# Mutating a minibinder against glucose-1-phosphate thymidylyltransferase

The binder covered a stretch of strands and loops on glucose-1-phosphate thymidylyltransferase from Nitrospinota, where aliphatic and aromatic side chains lay among polar and charged ones.

Target sequence: MNGWIKLETSIISHDLKIKIDSGTTLEPTAIIKGPSVIGKNNDIRQGSYIRGNVIVGSNCVIGHCTEIKNSLLMNHVEAGHFNYIGDSILGSYVNMGAGSRLANVQFRRLQEKINDTINDIEISIENKLIATGLSKFGSVIGDNVEIGCNAVISPGTLIGKDNWIYPNCTVPKGFHPPGHFISPAEHKLKSRPK

Starting binder, 91 residues: DDDFDFDFDFDDFGDDDDEFAKKVDKLLKVLEKIIEAIGNDDIVEEFYRIAIELRAQRNKLSGSVFEKIASKLRRGSRRVRRRLRRRRRRR

Backbone model:
Amino acid sequence: MNGWIKLETSIISHDLKIKIDSGTTLEPTAIIKGPSVIGKNNDIRQGSYIRGNVIVGSNCVIGHCTEIKNSLLMNHVEAGHFNYIGDSILGSYVNMGAGSRLANVQFRRLQEKINDTINDIEISIENKLIATGLSKFGSVIGDNVEIGCNAVISPGTLIGKDNWIYPNCTVPKGFHPPGHFISPAEHKLKSRPK
Amino acid sequence: DDDFDFDFDFDDFGDDDDEFAKKVDKLLKVLEKIIEAIGNDDIVEEFYRIAIELRAQRNKLSGSVFEKIASKLRRGSRRVRRRLRRRRRRR
Repeated sequence: MNGWIKLETSIISHDLKIKIDSGTTLEPTAIIKGPSVIGKNNDIRQGSYIRGNVIVGSNCVIGHCTEIKNSLLMNHVEAGHFNYIGDSILGSYVNMGAGSRLANVQFRRLQEKINDTINDIEISIENKLIATGLSKFGSVIGDNVEIGCNAVISPGTLIGKDNWIYPNCTVPKGFHPPGHFISPAEHKLKSRPK
Repeated sequence: DDDFDFDFDFDDFGDDDDEFAKKVDKLLKVLEKIIEAIGNDDIVEEFYRIAIELRAQRNKLSGSVFEKIASKLRRGSRRVRRRLRRRRRRR
């Protein structure tokens, strides 16, 4: 094999609950778990890990050591290197720079660890509190967003379209309006009692 | 232009995909709550388009529940859909 296979027709596995459409290329060592639906002309590269409950549109790149779970991706998404996408929704033409991650879990206090519980994620938008009803939730990423290398998007974050997120930026929870450059203000360590 | 550019029949998954569909529904419900909370039609238009298109793909996973989900979506988002359709026709 020349290192990848291009599908001439759709593949459906009823037992694995996987459907992969024509034109998608698959490299050895990519792992796809069901249930998952993957559209046309995607590039699923070596070392990628699609962990189930995933919908991928068309013309996406799921690259080397990129991990995706319980997430919905539209078209022309590029997650080319060492990305994590969990419990998230991505619009079209999103580019995830190498090593960028959509975090999906909040820290737990000791009592929550002892009780084996995880509090649901809540998001504050324009002074309204939105209960997600989910203990894990990543981000909603609008169309044509550029996420810089090693950027981390906090759990419960919404990124409007046409945003450019600076490399190594930590983007806080909440809504970020369209059409901005998002960059860190300062690189000083801060510490406070929790 | 950023619509889903593929369509395929998911009926082959059968009723065993109800759990998959439910997980997809949970994410889409969060998106829909967020759209309602923002409230500015110009800002939410893209998210609403994303929700509609992903809902259409979700509905193909389980045809037997299609009518229930479509009814809820129409009721909850009719006002925004009308505005989006009028803007598209005028452009």

The binder's first helix ran from the target's P35 and I55, across L72 and I89, to I130 and F175. Its second helix lay over the target's M74, V140, D143 and K161. All structures and effects described here were computed by modelling the complex, and none was measured. Each mutant was made from the best design so far and compared with it.

## 1. E53→R

E53→R made the modelled interaction weaker. The arginine kept the glutamate's contact with target M74 and added a salt bridge to target D143. However, the binder shifted, its R49 lost its own bridge to D143, and its I50 left target G91. The new charge pair may simply have displaced an existing one.

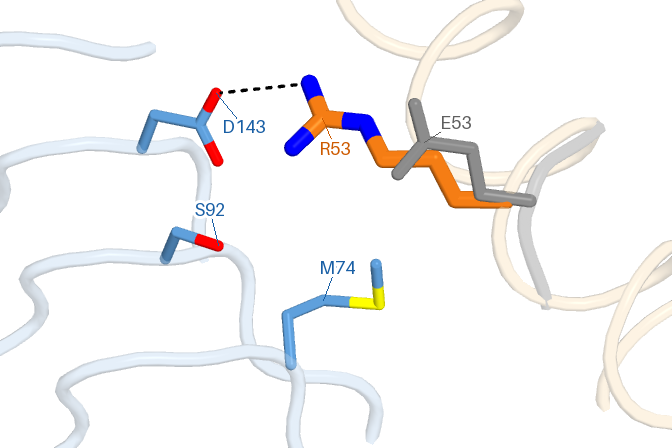
E53→R near target M74, S92 and D143, with the old side chain gray, the new one orange and target residues blue. Throughout, dashed lines are the polar contacts of just the one model drawn; only those that persist from model to model count as bonds in the text.

## 2. F4→H + E53→I

With F4→H + E53→I, the modelled interaction became much weaker. Binder F4 had been a loop residue without a lasting target contact, while E53 had rested on target M74. The mutant could not be placed reliably, so neither mutation could be singled out.

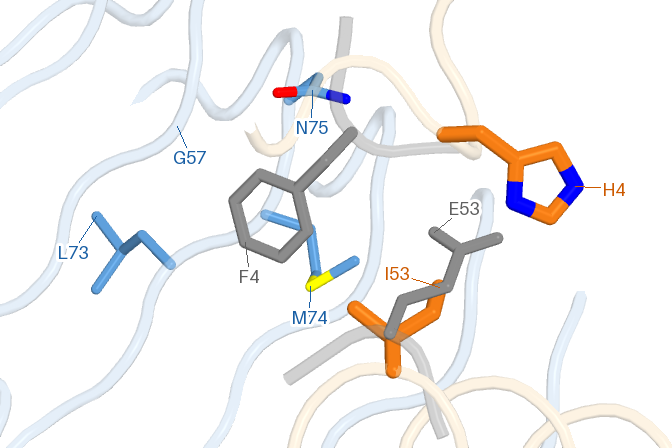
F4→H + E53→I with target G57, L73, M74 and N75.

## 3. V30→I

V30→I sharply weakened the modelled interaction. The valine, in the first helix, had sat against target T132, L134 and F137. Isoleucine adds only one carbon, yet no dependable binding position emerged, suggesting a closely fitted site.

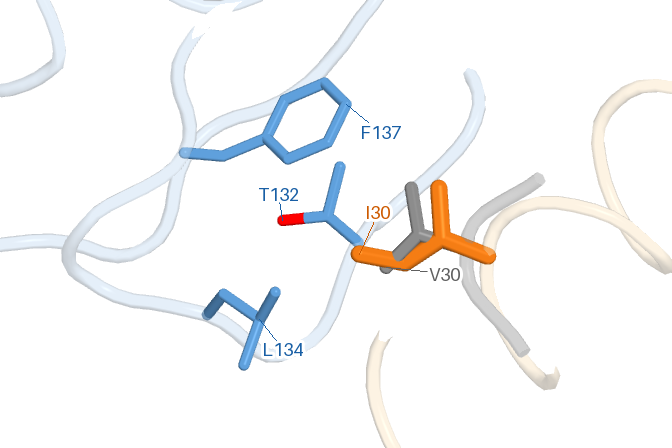
V30→I beside target T132, L134 and F137.

## 4. D3→E + A37→F

The modelled interaction was far weaker after D3→E + A37→F, and the binder's placement became uncertain. Its D3 had made no persistent contact, whereas A37 had touched target I130. A ring may have been too bulky there, but the mutations were not tested apart.

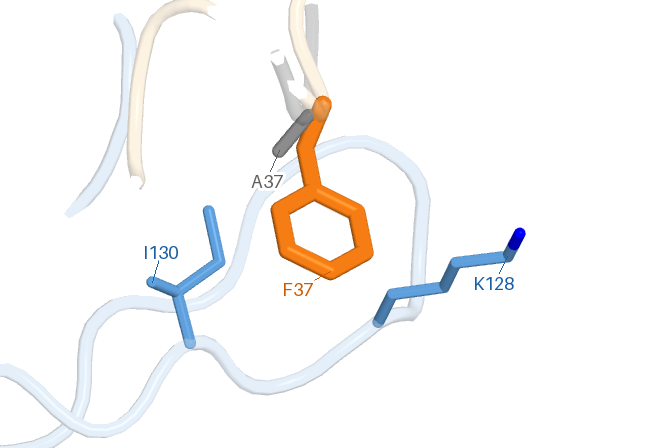
A37→F with target K128 and I130.

## 5. E46→D

E46→D made the modelled interaction stronger. The glutamate, in the second helix, had hydrogen-bonded to the backbone of target D143 and K161. Aspartate kept only the bond to D143 and lay against both residues, still close to the like charge of D143. As the binder shifted, its E45 formed a salt bridge with target K161 and its F47 reached target I159. The shorter side chain plausibly let the helix seat better. D46 was carried forward.

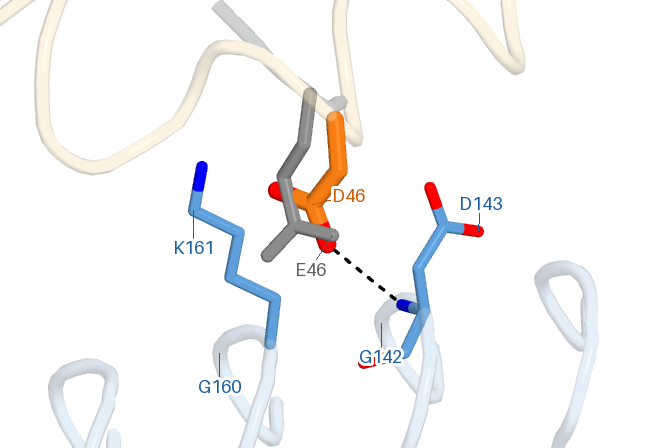
E46→D among target G142, D143, G160 and K161.

## 6. V30→A + N40→D

V30→A + N40→D left the modelled interaction much weaker. Alanine held on to target L134 but lost T132 and F137, and binder position 40 had no stable contact with either side chain. The binder moved, breaking the bridge from its E45 to target K161. Together with mutant 3, this hinted that valine was the best-fitting size, although N40→D may have contributed.

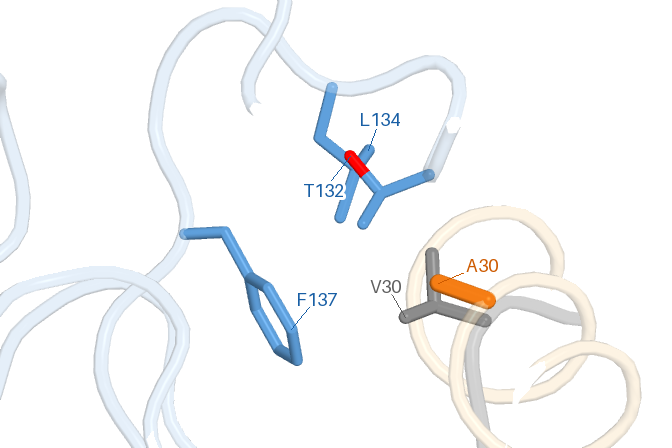
V30→A with target T132, L134 and F137.

## 7. L27→Y

A large weakening of the modelled interaction followed L27→Y. The leucine had nestled among target N70, L72, D87, I89 and F137. Tyrosine added hydrogen bonds to D87 and the N70 backbone and traded F137 for L134, but the binder shifted and its L31 lost target I89. The ring apparently cost more in fit than the hydroxyl repaid.

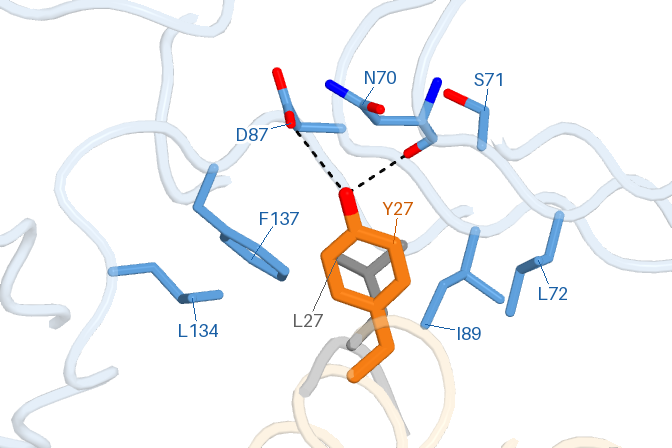
L27→Y among target N70, L72, D87, I89, L134 and F137.

## 8. F20→T

F20→T greatly weakened the modelled interaction. The phenylalanine, in the first helix, had covered target P35, N53 and I55, and the mutant had no trustworthy placement. A small side chain with a hydroxyl was probably a poor partner for the nonpolar proline and isoleucine.

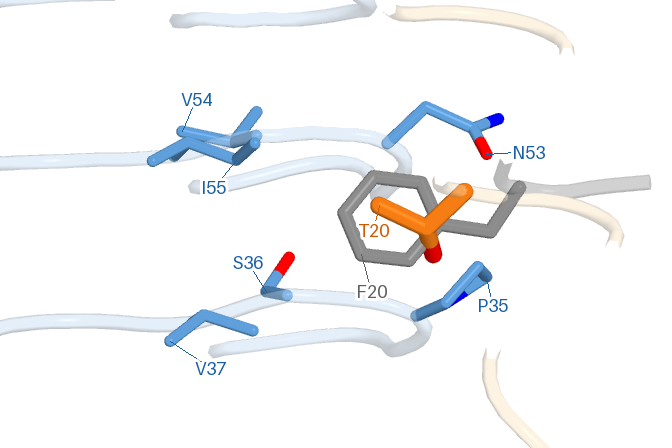
F20→T near target P35, V37, N53 and I55.

## 9. L73→F

L73→F left the modelled interaction essentially unchanged. This position, in the binder's third helix, made no sustained target contact with either residue, which probably explained the indifference. The mutation was not kept.

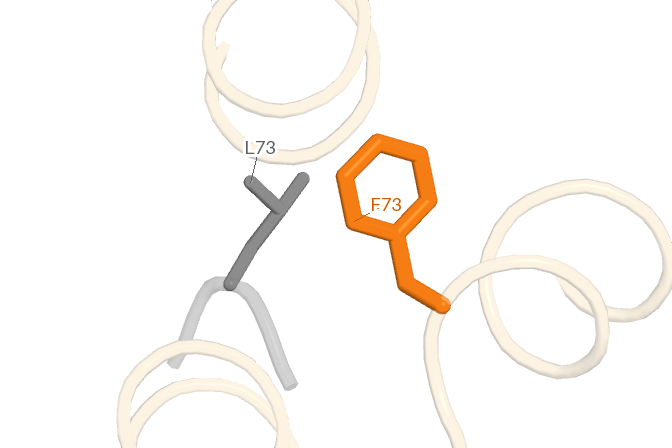
L73→F, with the old binder overlaid on the new pose and no target residue near enough to draw.

## 10. F10→Y + F47→L

The modelled interaction weakened greatly with F10→Y + F47→L. Binder F47 had spread across target V140, G142, I159, G160 and F175, whereas leucine only grazed L158 in a shifted complex. The loop tyrosine merely brushed target R51. Losing the broad ring at 47 seemed the likelier cause, since glycines expose backbone that a flat side chain can cover, but it was not isolated.

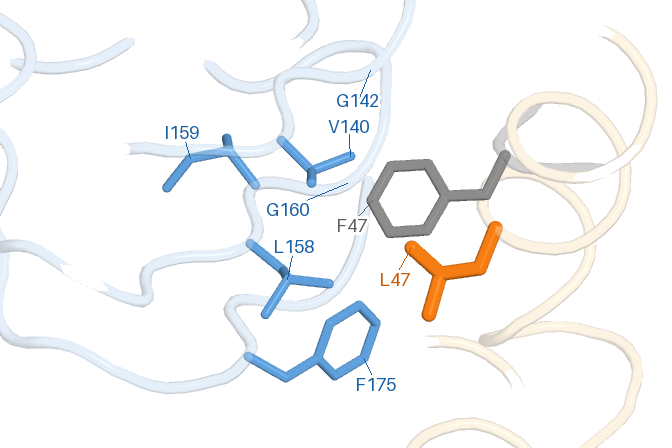
F47→L with target V140, G142, L158, I159, G160 and F175.

## 11. L28→V

After L28→V the modelled interaction was about as strong as before. Leucine had only skimmed target L72, and valine lightly touched L72 and I89. This first-helix position appeared peripheral, and leucine stayed.

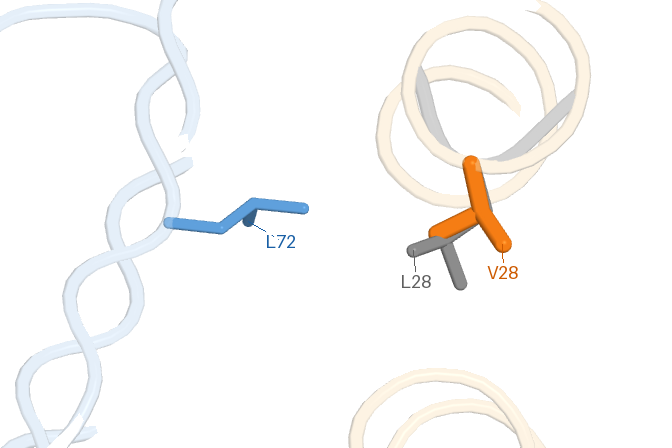
L28→V beside target L72.

## 12. K23→Y + L73→T

K23→Y + L73→T made no real difference to the modelled interaction. Tyrosine kept the lysine's contact with target N53 and added hydrogen bonds to target D87 and the N70 backbone, while binder position 73 again had no steady partner. The binder shifted and its V30 lost target L134, which may have offset the new bonds. Neither mutation was retained.

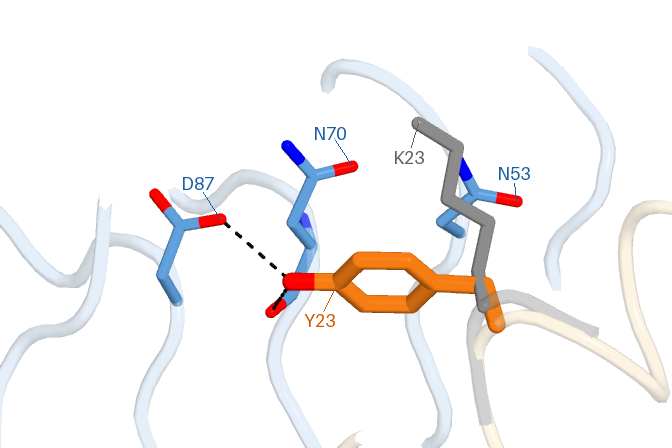
K23→Y with target N53, N70 and D87.

## 13. F20→L + L27→F

F20→L + L27→F produced a much weaker modelled interaction. Both new side chains met the same target residues as the old ones, although binder V24 lost target L72 and binder F47 lost target G142. The contacts explained little. A poorly fitting ring at 27 would agree with mutant 7, but F20→L could have shared the cost.

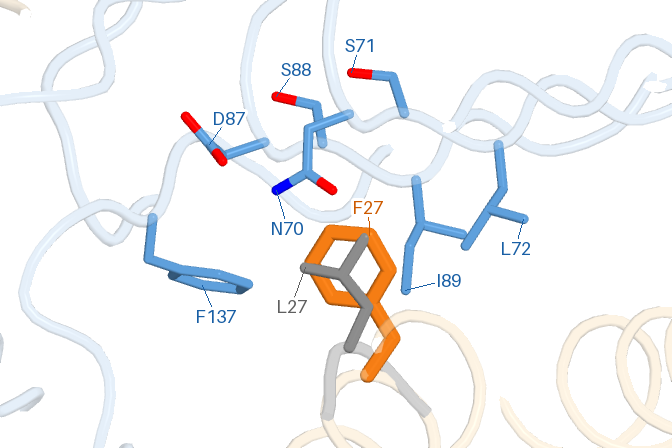
L27→F among target N70, L72, D87, I89 and F137.

## 14. D17→F + F20→V

The modelled interaction grew stronger with D17→F + F20→V. Binder D17 had lacked a regular partner, but phenylalanine lay across target K17, I18, K19, P35 and V37. Valine at 20 kept target P35 and I55 and gave up N53. The binder's opening loop also engaged, with F4 on target I55 and a backbone hydrogen bond between D5 and target K40, while the second helix lost some contact with target M74 and G91.

The new ring probably extended the nonpolar coverage, and valine, unlike the similarly sized threonine, kept position 20 hydrophobic. Their separate effects were unknown, and both joined D46 in the best design so far.

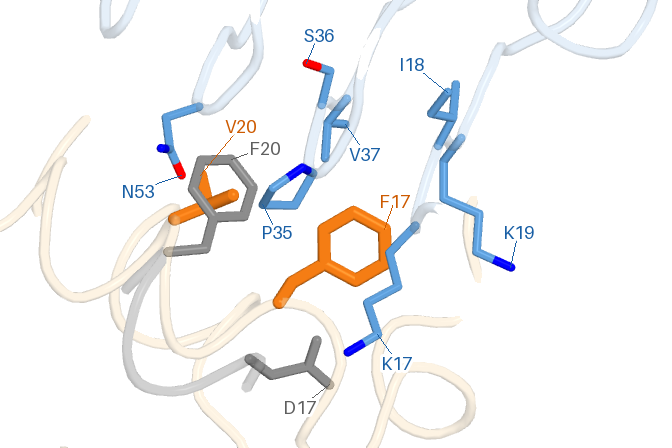
D17→F + F20→V with target K17, I18, K19, P35, V37 and N53.

## 15. E53→R + R55→Y

E53→R + R55→Y made the modelled interaction far weaker. As in mutant 1, R53 touched target M74 and bridged to D143, and the binder shifted. Binder position 55 had no lasting contact before or after. In the loop, F4 moved from target I55 and G57 to S92. The added salt bridge again came without a net gain, though the role of Y55 was unresolved.

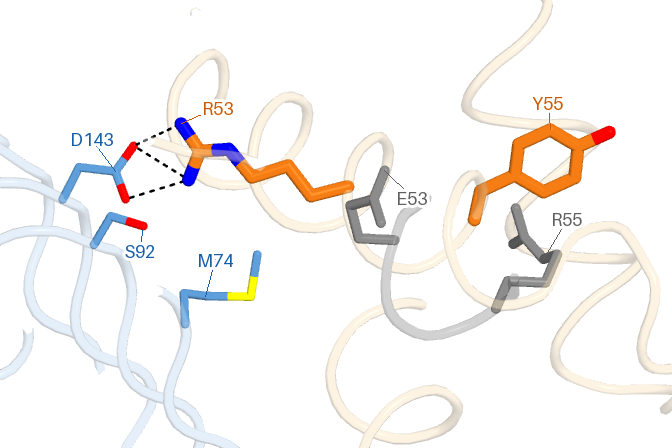
E53→R + R55→Y with target M74, S92 and D143.

## 16. L27→Y + I38→L

The modelled interaction came out weaker for L27→Y + I38→L. Tyrosine kept the leucine's neighbors, reached target L134 and hydrogen-bonded to the backbone of target N70. L38 added target I125 to the existing F175 contact, but binder F4 lost target I55 and G57. The decline was smaller than in mutant 7, yet the parent design also differed, so L38 could not be credited.

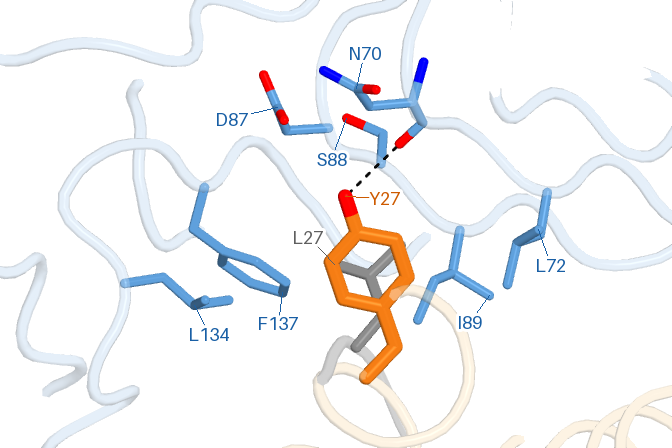
L27→Y with target N70, L72, D87, I89, L134 and F137.

## 17. G39→P

G39→P weakened the modelled interaction substantially. The glycine, in the loop after the first helix, had made no steady contact, and proline touched target E126. Farther away, binder F4 lost target I55 and binder D5 lost its bond to target K40. Proline may have blocked a backbone shape that glycine allowed, something the contacts alone could not establish.

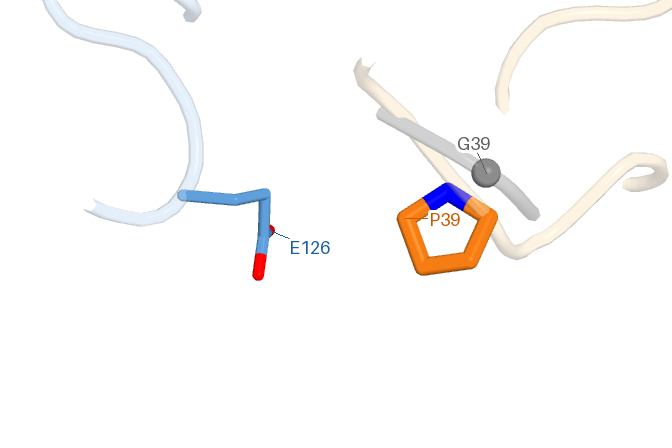
G39→P beside target E126.

## The best design and what the target wants

Mutant 14 was the best overall, carrying D17→F, F20→V and E46→D. Its modelled interaction was much stronger than that of the starting design, and its interface was predicted with confidence.

Final sequence: DDDFDFDFDFDDFGDDFDEVAKKVDKLLKVLEKIIEAIGNDDIVEDFYRIAIELRAQRNKLSGSVFEKIASKLRRGSRRVRRRLRRRRRRR

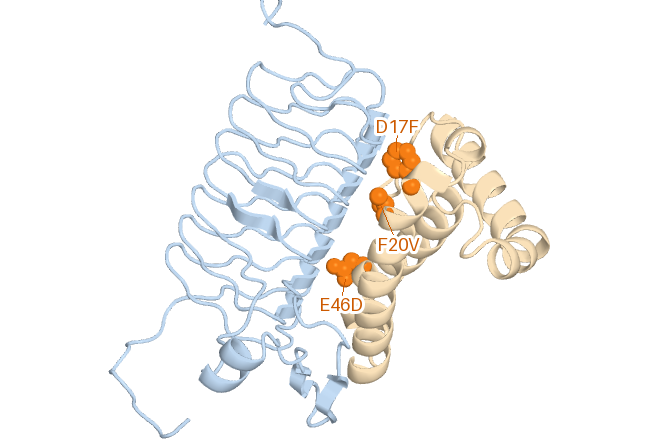
The whole final complex, with the target pale blue, the binder pale orange and the side chains that differ from the start as orange spheres.

The predictions favored a long, closely fitted nonpolar face. On the binder's first helix, that meant an aromatic ring at 17 over target K17, K19, P35 and V37, paired with valine at 20 against P35 and I55. It continued with leucine at 27 among target L72, I89 and F137, valine at 30 against T132, L134 and F137, and probably a small residue at 37 beside I130. Binder L31, I34 and the loop phenylalanines 4, 6 and 8 extended this face, but their individual importance was not tested.

On the second helix, the predictions favored a broad ring at 47, across target V140, G142, G160 and F175. They also favored a short aspartate at 46 bonding to the backbone of target D143, with binder E45 and R49 paired to target K161 and D143 respectively. Glycine was preferred to proline at 39, while positions 28 and 73 tolerated the changes tried.

The changes to avoid, by these predictions, were rings at 27, a larger or probably a smaller residue at 30, threonine at 20 and arginine at 53. Added hydrogen bonds and salt bridges brought no predicted gain when the surrounding fit was disturbed.